Student: The target is an ArnR1-like winged helix-turn-helix domain-containing protein from Aeropyrum: MARPVEAVKRLLERWLEGRRRGYVLTLVALRRLEERGEEATVERVREEGLRILERTEGRIDWGVTRDEYTVNMVSSVLRELAESGLVEMVDGGRSIVRYRIARDAEEEFLSSFGHLLQLVRMPK

The starting binder is: MTEEELREIAREIGAEFREEYIRLKKEAAERNGRPYDEEEIDALADALEALLTIPVLRELERAARRQ

A model of the two together, with the target as the first chain:
Amino acid sequence: MARPVEAVKRLLERWLEGRRRGYVLTLVALRRLEERGEEATVERVREEGLRILERTEGRIDWGVTRDEYTVNMVSSVLRELAESGLVEMVDGGRSIVRYRIARDAEEEFLSSFGHLLQLVRMPK
Amino acid sequence: MTEEELREIAREIGAEFREEYIRLKKEAAERNGRPYDEEEIDALADALEALLTIPVLRELERAARRQ
């Protein structure tokens, strides 16, 4: 069956046509909330992403500006990341939706994002 | 096309994307007369490559398990 091949081609085409704006920042923000044991709602992830943008201004080019990093963008990014399997949506029934790095992707995530996470923690 | 061949293609394209990203960032910095931080660029390139390749590899793992 050619479904996995088609999925690969679509992902590659999206990357070649344009950047996935806000995805890296959102994943880093999500992970930092997890490290502190904080709830990762859309609003809290956005707030952390904005803090990261400010803290790393002039040091790290995330490819997204503060004005672009809206609640709607963060919500859309988190849903797309959950559909891709990098993030999991945690629904507590009556609680608002929360997110986390997918448990079965965590090792690969830390391997690939570990250096970036270290740079975000370091003062410049 | 086999699953192994798909994994190899995904990794190759991810690596090509990583190299192109690094090249474009360095060219942009040179064009604007700005210094660039290789450590920053490498860290971002690794993250962006993962965004391209991890979902693909996970989809292939699901397909390999067969329902």

Where do they meet?

Tutor: Mainly the binder's second helix lies across a largely nonpolar surface, including target W15, Y23, V24, L86, F113 and L116. The first helix reaches target L12 and W15. All structures and binding outcomes here come from a computer model, not from measurement.

Student: The first step is I54F+P55M, in the second helix. I54 touches target L86 and E108, and P55 touches S84 and L86. What happens?

Tutor: The pair is predicted to boost binding and becomes the running best. F54 lies against target S84, G85 and L86, while M55 reaches L11. Removing a proline may steady the helix, though the ring could also contribute.

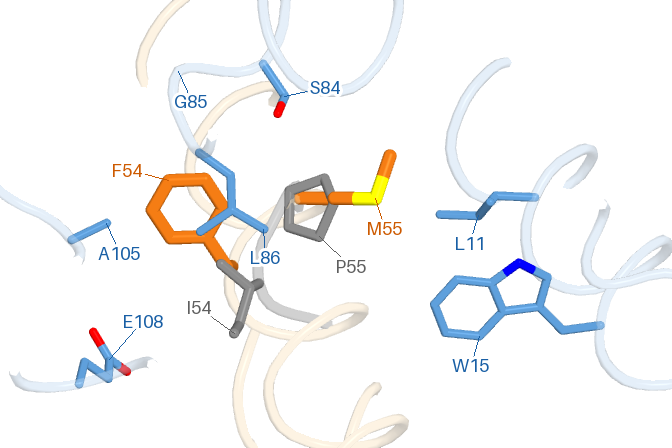
I54F+P55M near target L11, S84, G85 and L86, with old side chains gray, new ones orange and target residues blue. Throughout, dashed lines are the polar contacts of just the one model drawn; the description keeps to bonds found in a majority of the models.

Student: And E40V+A43R? E40 contacts target R59 and I60 and hydrogen-bonds to the D61 backbone; A43 meets H115 and L116.

Tutor: That ranks lower. V40 keeps only target I60, R43 trades L116 for L119, and binder E39 loses its hydrogen bond to target H115. The long arginine may disturb this corner.

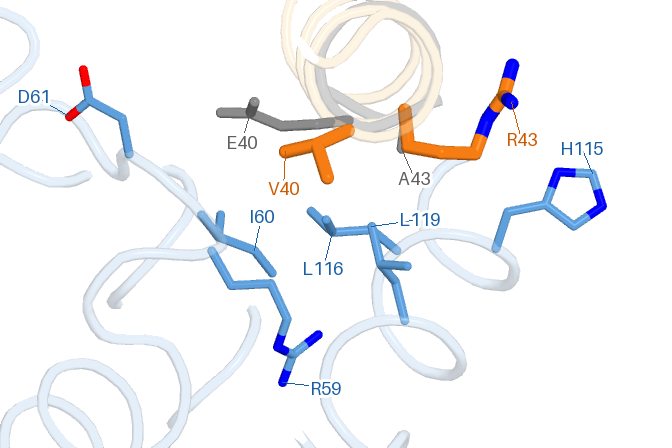
E40V+A43R beside target I60, D61, H115 and L119.

Student: What about I13Y+E20V+Y21D+R66Y? I13 touches target V8 and L12, E20 touches L16, Y21 grazes R20 and D61, and R66 sits near the like-charged R3.

Tutor: The set is predicted to be harmless, without improving on the running best. Y13 keeps the same partners, and the others make no lasting contact. These positions seem peripheral.

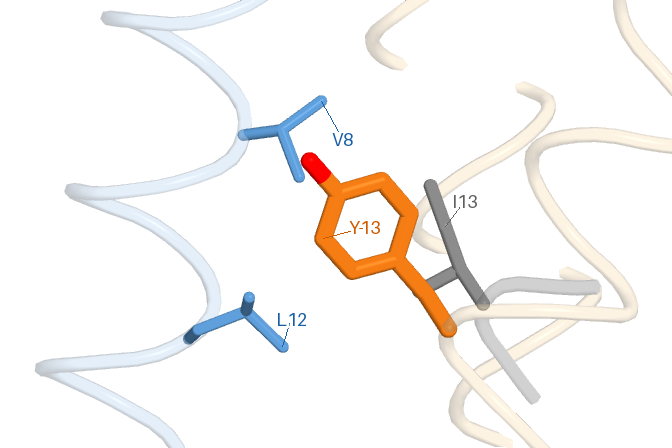
I13Y with target V8 and L12.

Student: Next is R7K+L44M+F54L. R7 has no stable partner, L44 rests on target I60 and L116, and F54 on S84, G85 and L86.

Tutor: This is expected to enhance affinity, so all three carry forward. M44 reaches target V24 and W62 while keeping L116. K7 stays clear of the target, and L54 retains only L86. Flexible methionine may fill its hollow better, but its effect is not isolated.

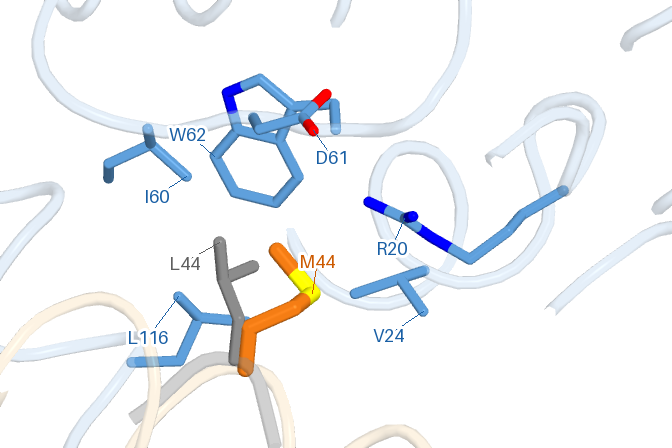
L44M among target V24, I60, W62 and L116.

Student: How does L51F+R58N fare? L51 sits against target W15, Y23 and L27, and R58 hydrogen-bonds to the S84 backbone.

Tutor: It is less likely to bind, by the model. N58 preserves the hydrogen bond, but F51 exchanges target W15 and L27 for L81, and binder L52 and M55 lose target L11. A rigid ring may fit this pocket poorly.

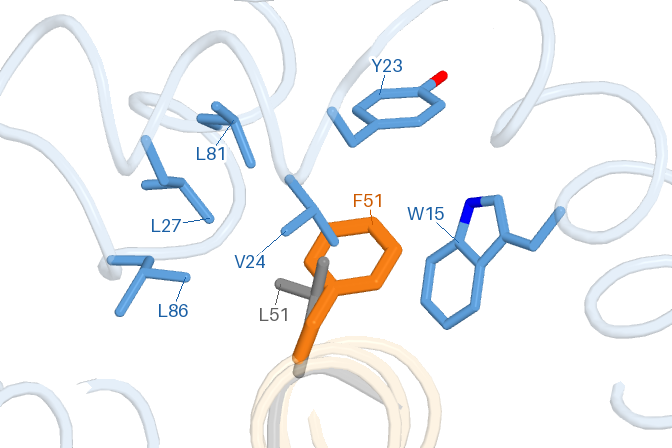
L51F near target W15, Y23, L27 and L81.

Student: Then F17V+A47V? F17, in the first helix, covers target L12, W15 and L16, while A47 touches F113.

Tutor: The prediction is diminished binding. V47 adds target V24 and L116, but V17 holds only L12, and binder E20 and L24 lose target L16. Lost first-helix packing or crowding at 47 could be responsible.

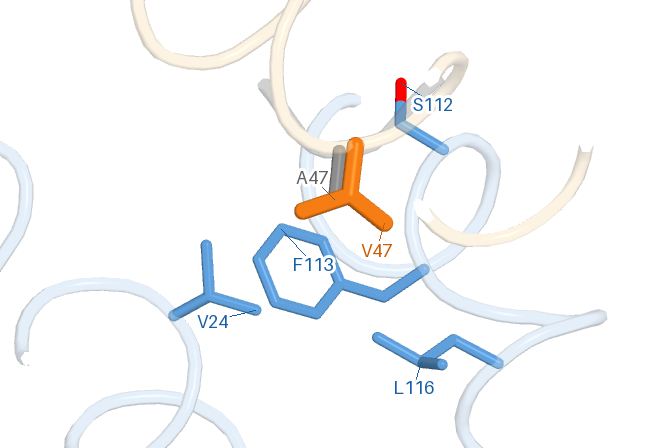
A47V facing target V24, F113 and L116.

Student: Consider L24F+A47L+L48E+A50S. Binder L24 touches target L16, A47 touches F113, L48 meets W15, R20 and V24, and A50 brushes S112.

Tutor: This ranks far lower. F24 loses its contact, and L47 adds target S112. E48 hydrogen-bonds to target W15 and forms a salt bridge with R19, while S50 hydrogen-bonds to S112. Those bonds probably cannot repay the cost of putting a charge on a nonpolar surface, and L47 may crowd it too.

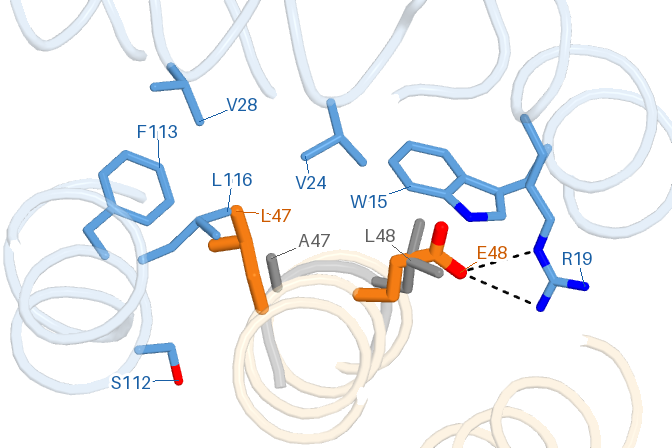
L48E+A47L with target W15, R19, S112 and F113.

Student: What of F17A+E40Y+D46Q+L48V? F17 and L48 flank target W15, E40 contacts I60 and D61, and D46 skims S112.

Tutor: A large drop in affinity is expected. Y40 hydrogen-bonds to target R59 and Q46 leans on S112, but A17 only grazes L16 and V48 keeps just W15. Shrinking both nonpolar residues likely leaves gaps around that tryptophan.

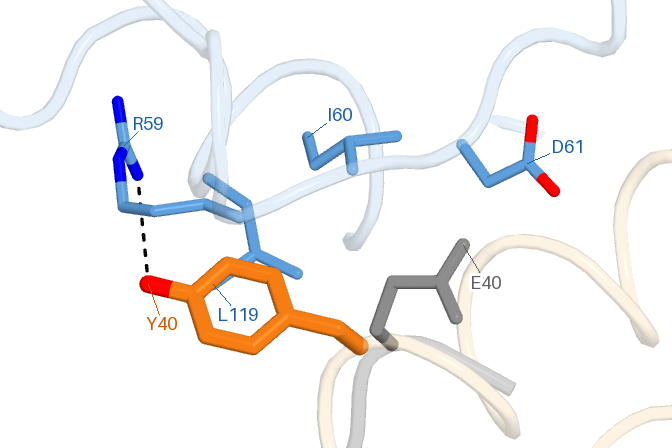
E40Y beside target R59, I60 and L119.

Student: Now E40D+L51A+L54D. E40 lies at target I60 and D61, L51 at W15, Y23 and L27, and L54 at L86.

Tutor: They are predicted to be very harmful. The model cannot place this binder reliably, so there are no contacts to read. Plausibly, alanine empties a pocket while aspartate brings a charge against target L86.

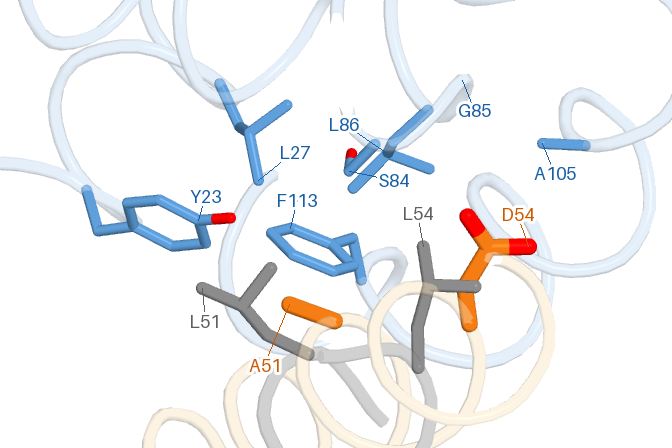
L51A+L54D with target Y23, L27 and L86.

Student: And F17W+A43Y+L54I+R66I? F17 spans target L12, W15 and L16, A43 meets H115 and L116, L54 meets L86, and R66 has no regular partner.

Tutor: The design ranks lower. I54 keeps target L86 and I66 brushes R3, but W17 loses W15. Y43 adds target L119, while binder E39 loses its hydrogen bond to target H115, as it does with arginine at 43. The larger rings may displace useful neighbors.

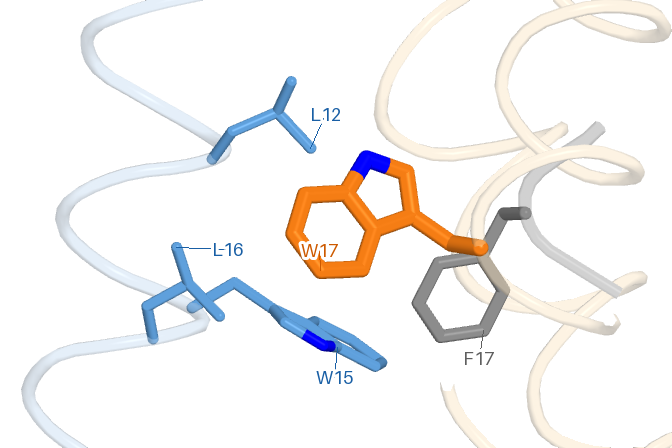
F17W with target L12, W15 and L16.

Student: What does F17Y+R66E do, starting from those same contacts at F17 and R66?

Tutor: Expected affinity is about unchanged, and the running best stays. Y17 holds target W15 but gives up L12 and L16, and E66 only just reaches R3. A similar-sized ring touching the tryptophan may be enough.

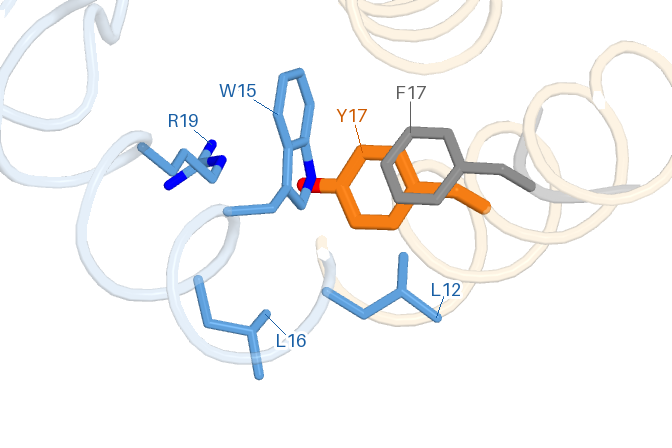
F17Y near target L12, W15 and L16.

Student: How about L48A+A50P+V56Y? L48 contacts target W15, R20 and V24, A50 grazes S112, and V56 touches V8.

Tutor: By the model, binding becomes much less likely. The binder shifts: A48 retains only target W15, P50 meets S112, and Y56 moves to A7 and L11. Proline probably distorts the helix, while alanine removes packing.

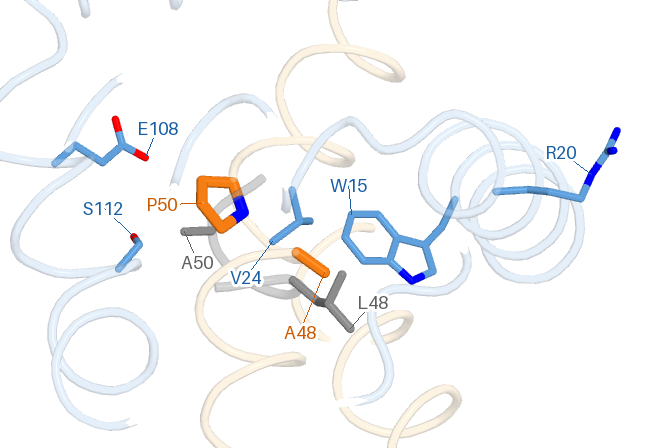
L48A+A50P with target W15, R20, V24 and S112.

Student: Take L24R+A50L+L52V+L54F. L24 touches target L16, A50 brushes S112, L52 meets L11, L12 and W15, and L54 meets L86.

Tutor: These are predicted to be helpful, giving a new running best. L50 nestles among target L86, E108, F109, S112 and F113, and F54 spreads over S84, G85, L86, A105 and E108. R24 keeps target L16, while V52 loses L11. Filling the space beside alanine is a likely gain, although the replacements cannot be credited separately.

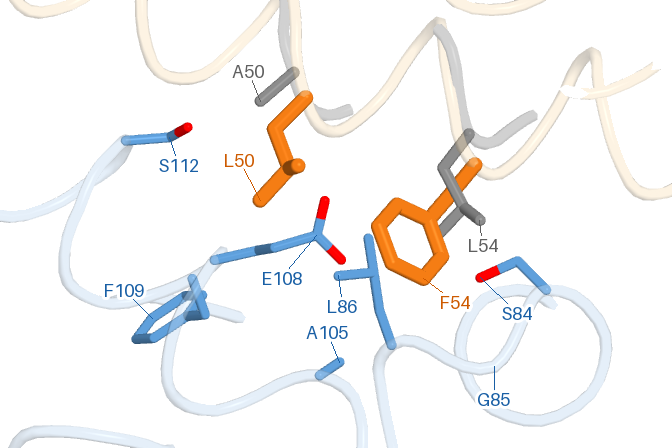
L54F+A50L against target S84, L86, E108, F109 and S112.

Student: Next, E40S+L51I. E40 still contacts target I60 and D61, and L51 now touches W15 and Y23.

Tutor: It ranks about level and is not kept. S40 only grazes target R59 and L119, while I51 adds V24, L27, L86 and F113. Isoleucine seems to suit the pocket, but the wider contact brings no net predicted gain.

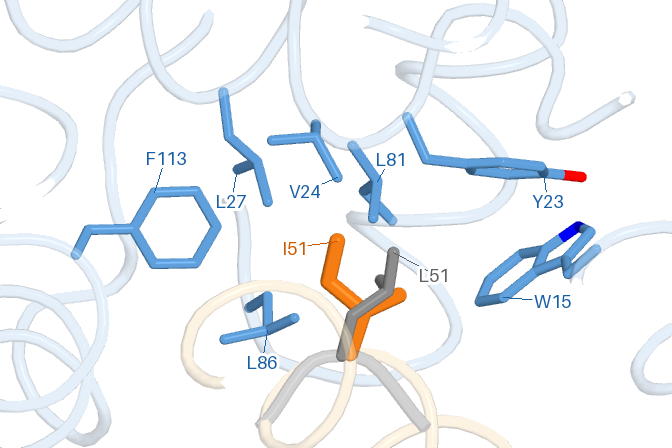
L51I among target W15, Y23, V24, L27 and F113.

Student: And F17L+A43G+A47F+L48W? F17 covers target L12, W15 and L16, A43 meets H115 and L116, A47 meets F113, and L48 meets R20 and V24.

Tutor: Binding is predicted to diminish sharply, and no trustworthy arrangement emerges. Bulky neighboring rings may not fit the interface, and glycine tends to loosen a helix.

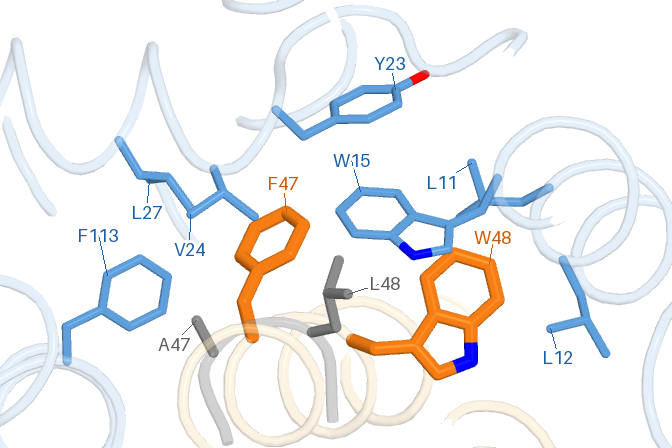
A47F+L48W with target W15, Y23, V24 and F113.

Student: What about E20L+E40V? E20 rests on target L16, and E40 touches I60 and bonds to the D61 backbone.

Tutor: They are predicted to be harmless but no better, so neither carries forward. L20 keeps target L16, and V40 keeps I60 without the hydrogen bond. That bond looks dispensable, which points toward A43R as the trouble in the earlier E40V+A43R.

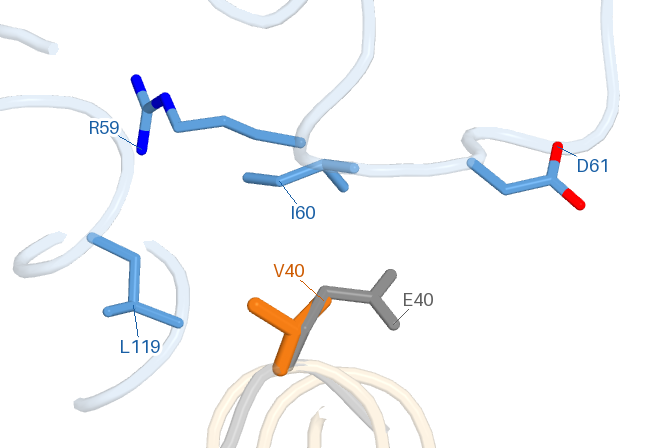
E40V beside target R59, I60 and D61.

Student: Then Y21W+E39R+L51E? Y21 skims target L16, R20 and D61, E39 hydrogen-bonds to H115, and L51 lies on W15 and Y23.

Tutor: The model ranks this far lower, and the binder docks differently. E51 hydrogen-bonds to target W15 and H115 and forms a salt bridge with R20. W21 bonds to the backbone of target S111 and S112, and R39 has no lasting partner. A charge at 51 probably makes the original nonpolar seat unfavorable.

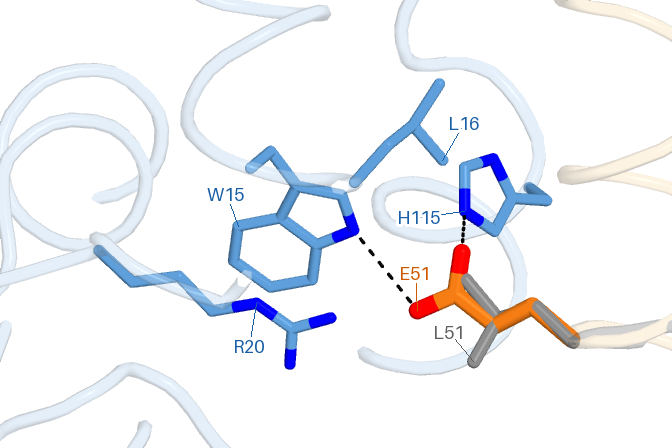
L51E with target W15, R20 and H115, with the old binder laid onto the new pose.

Student: How does R24T+E40L+L48M+F54H do? R24 touches target L16, E40 meets I60 and D61, L48 meets R20 and V24, and F54 covers the patch around L86.

Tutor: Predicted binding hardly changes, so the running best stands. T24 loses contact, L40 touches target I60 and L119, and M48 only brushes V24. H54 keeps target L86 and hydrogen-bonds to E108 and the S84 backbone, perhaps compensating for lost packing.

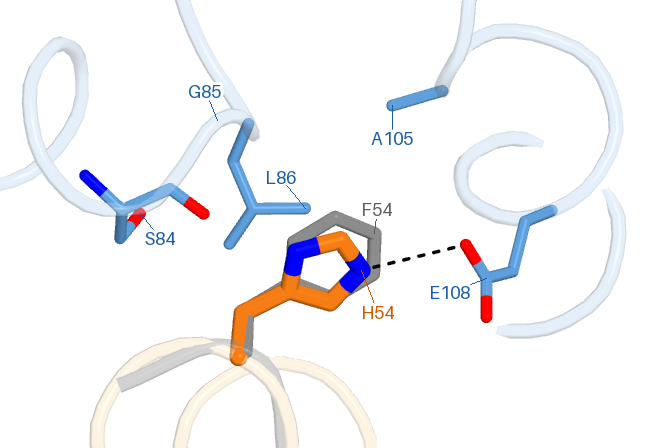
F54H with target S84, L86 and E108.

Student: Which design is best overall?

Tutor: The one carrying R7K+L24R+L44M+A50L+L52V+I54F+P55M, which ranks far higher than the start and has a confidently predicted interface: MTEEELKEIAREIGAEFREEYIRRKKEAAERNGRPYDEEEIDAMADALELLVTFMVLRELERAARRQ

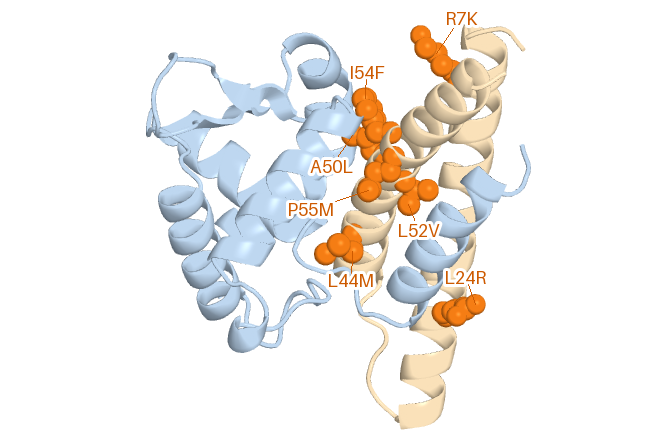
The whole final complex, target pale blue and binder pale orange, with side chains that differ from the start as orange spheres.

Student: So what does this target want from a binder?

Tutor: The predictions favor an unbroken helix with a nonpolar face, though grouped replacements leave individual roles uncertain. That means methionine at 44 against target V24, W62 and L116, leucine or methionine at 48 near V24, and leucine or isoleucine at 51 against W15 and Y23. Leucine at 50 and phenylalanine at 54 cover the patch around target L86 and E108, although 54 also accepts leucine or histidine. Binder V52, M55 and a phenylalanine or tyrosine at 17 surround target W15.

Alanine is favored at 43 and 47, and keeping binder E39 by target H115 looks prudent. Positions 20, 40 and 66 appear tolerant. The predictions argue against acidic residues at 48, 51 or 54, shrinking 17, 48 or 51, large rings at 47, 48 or 51, and proline within the binding helix.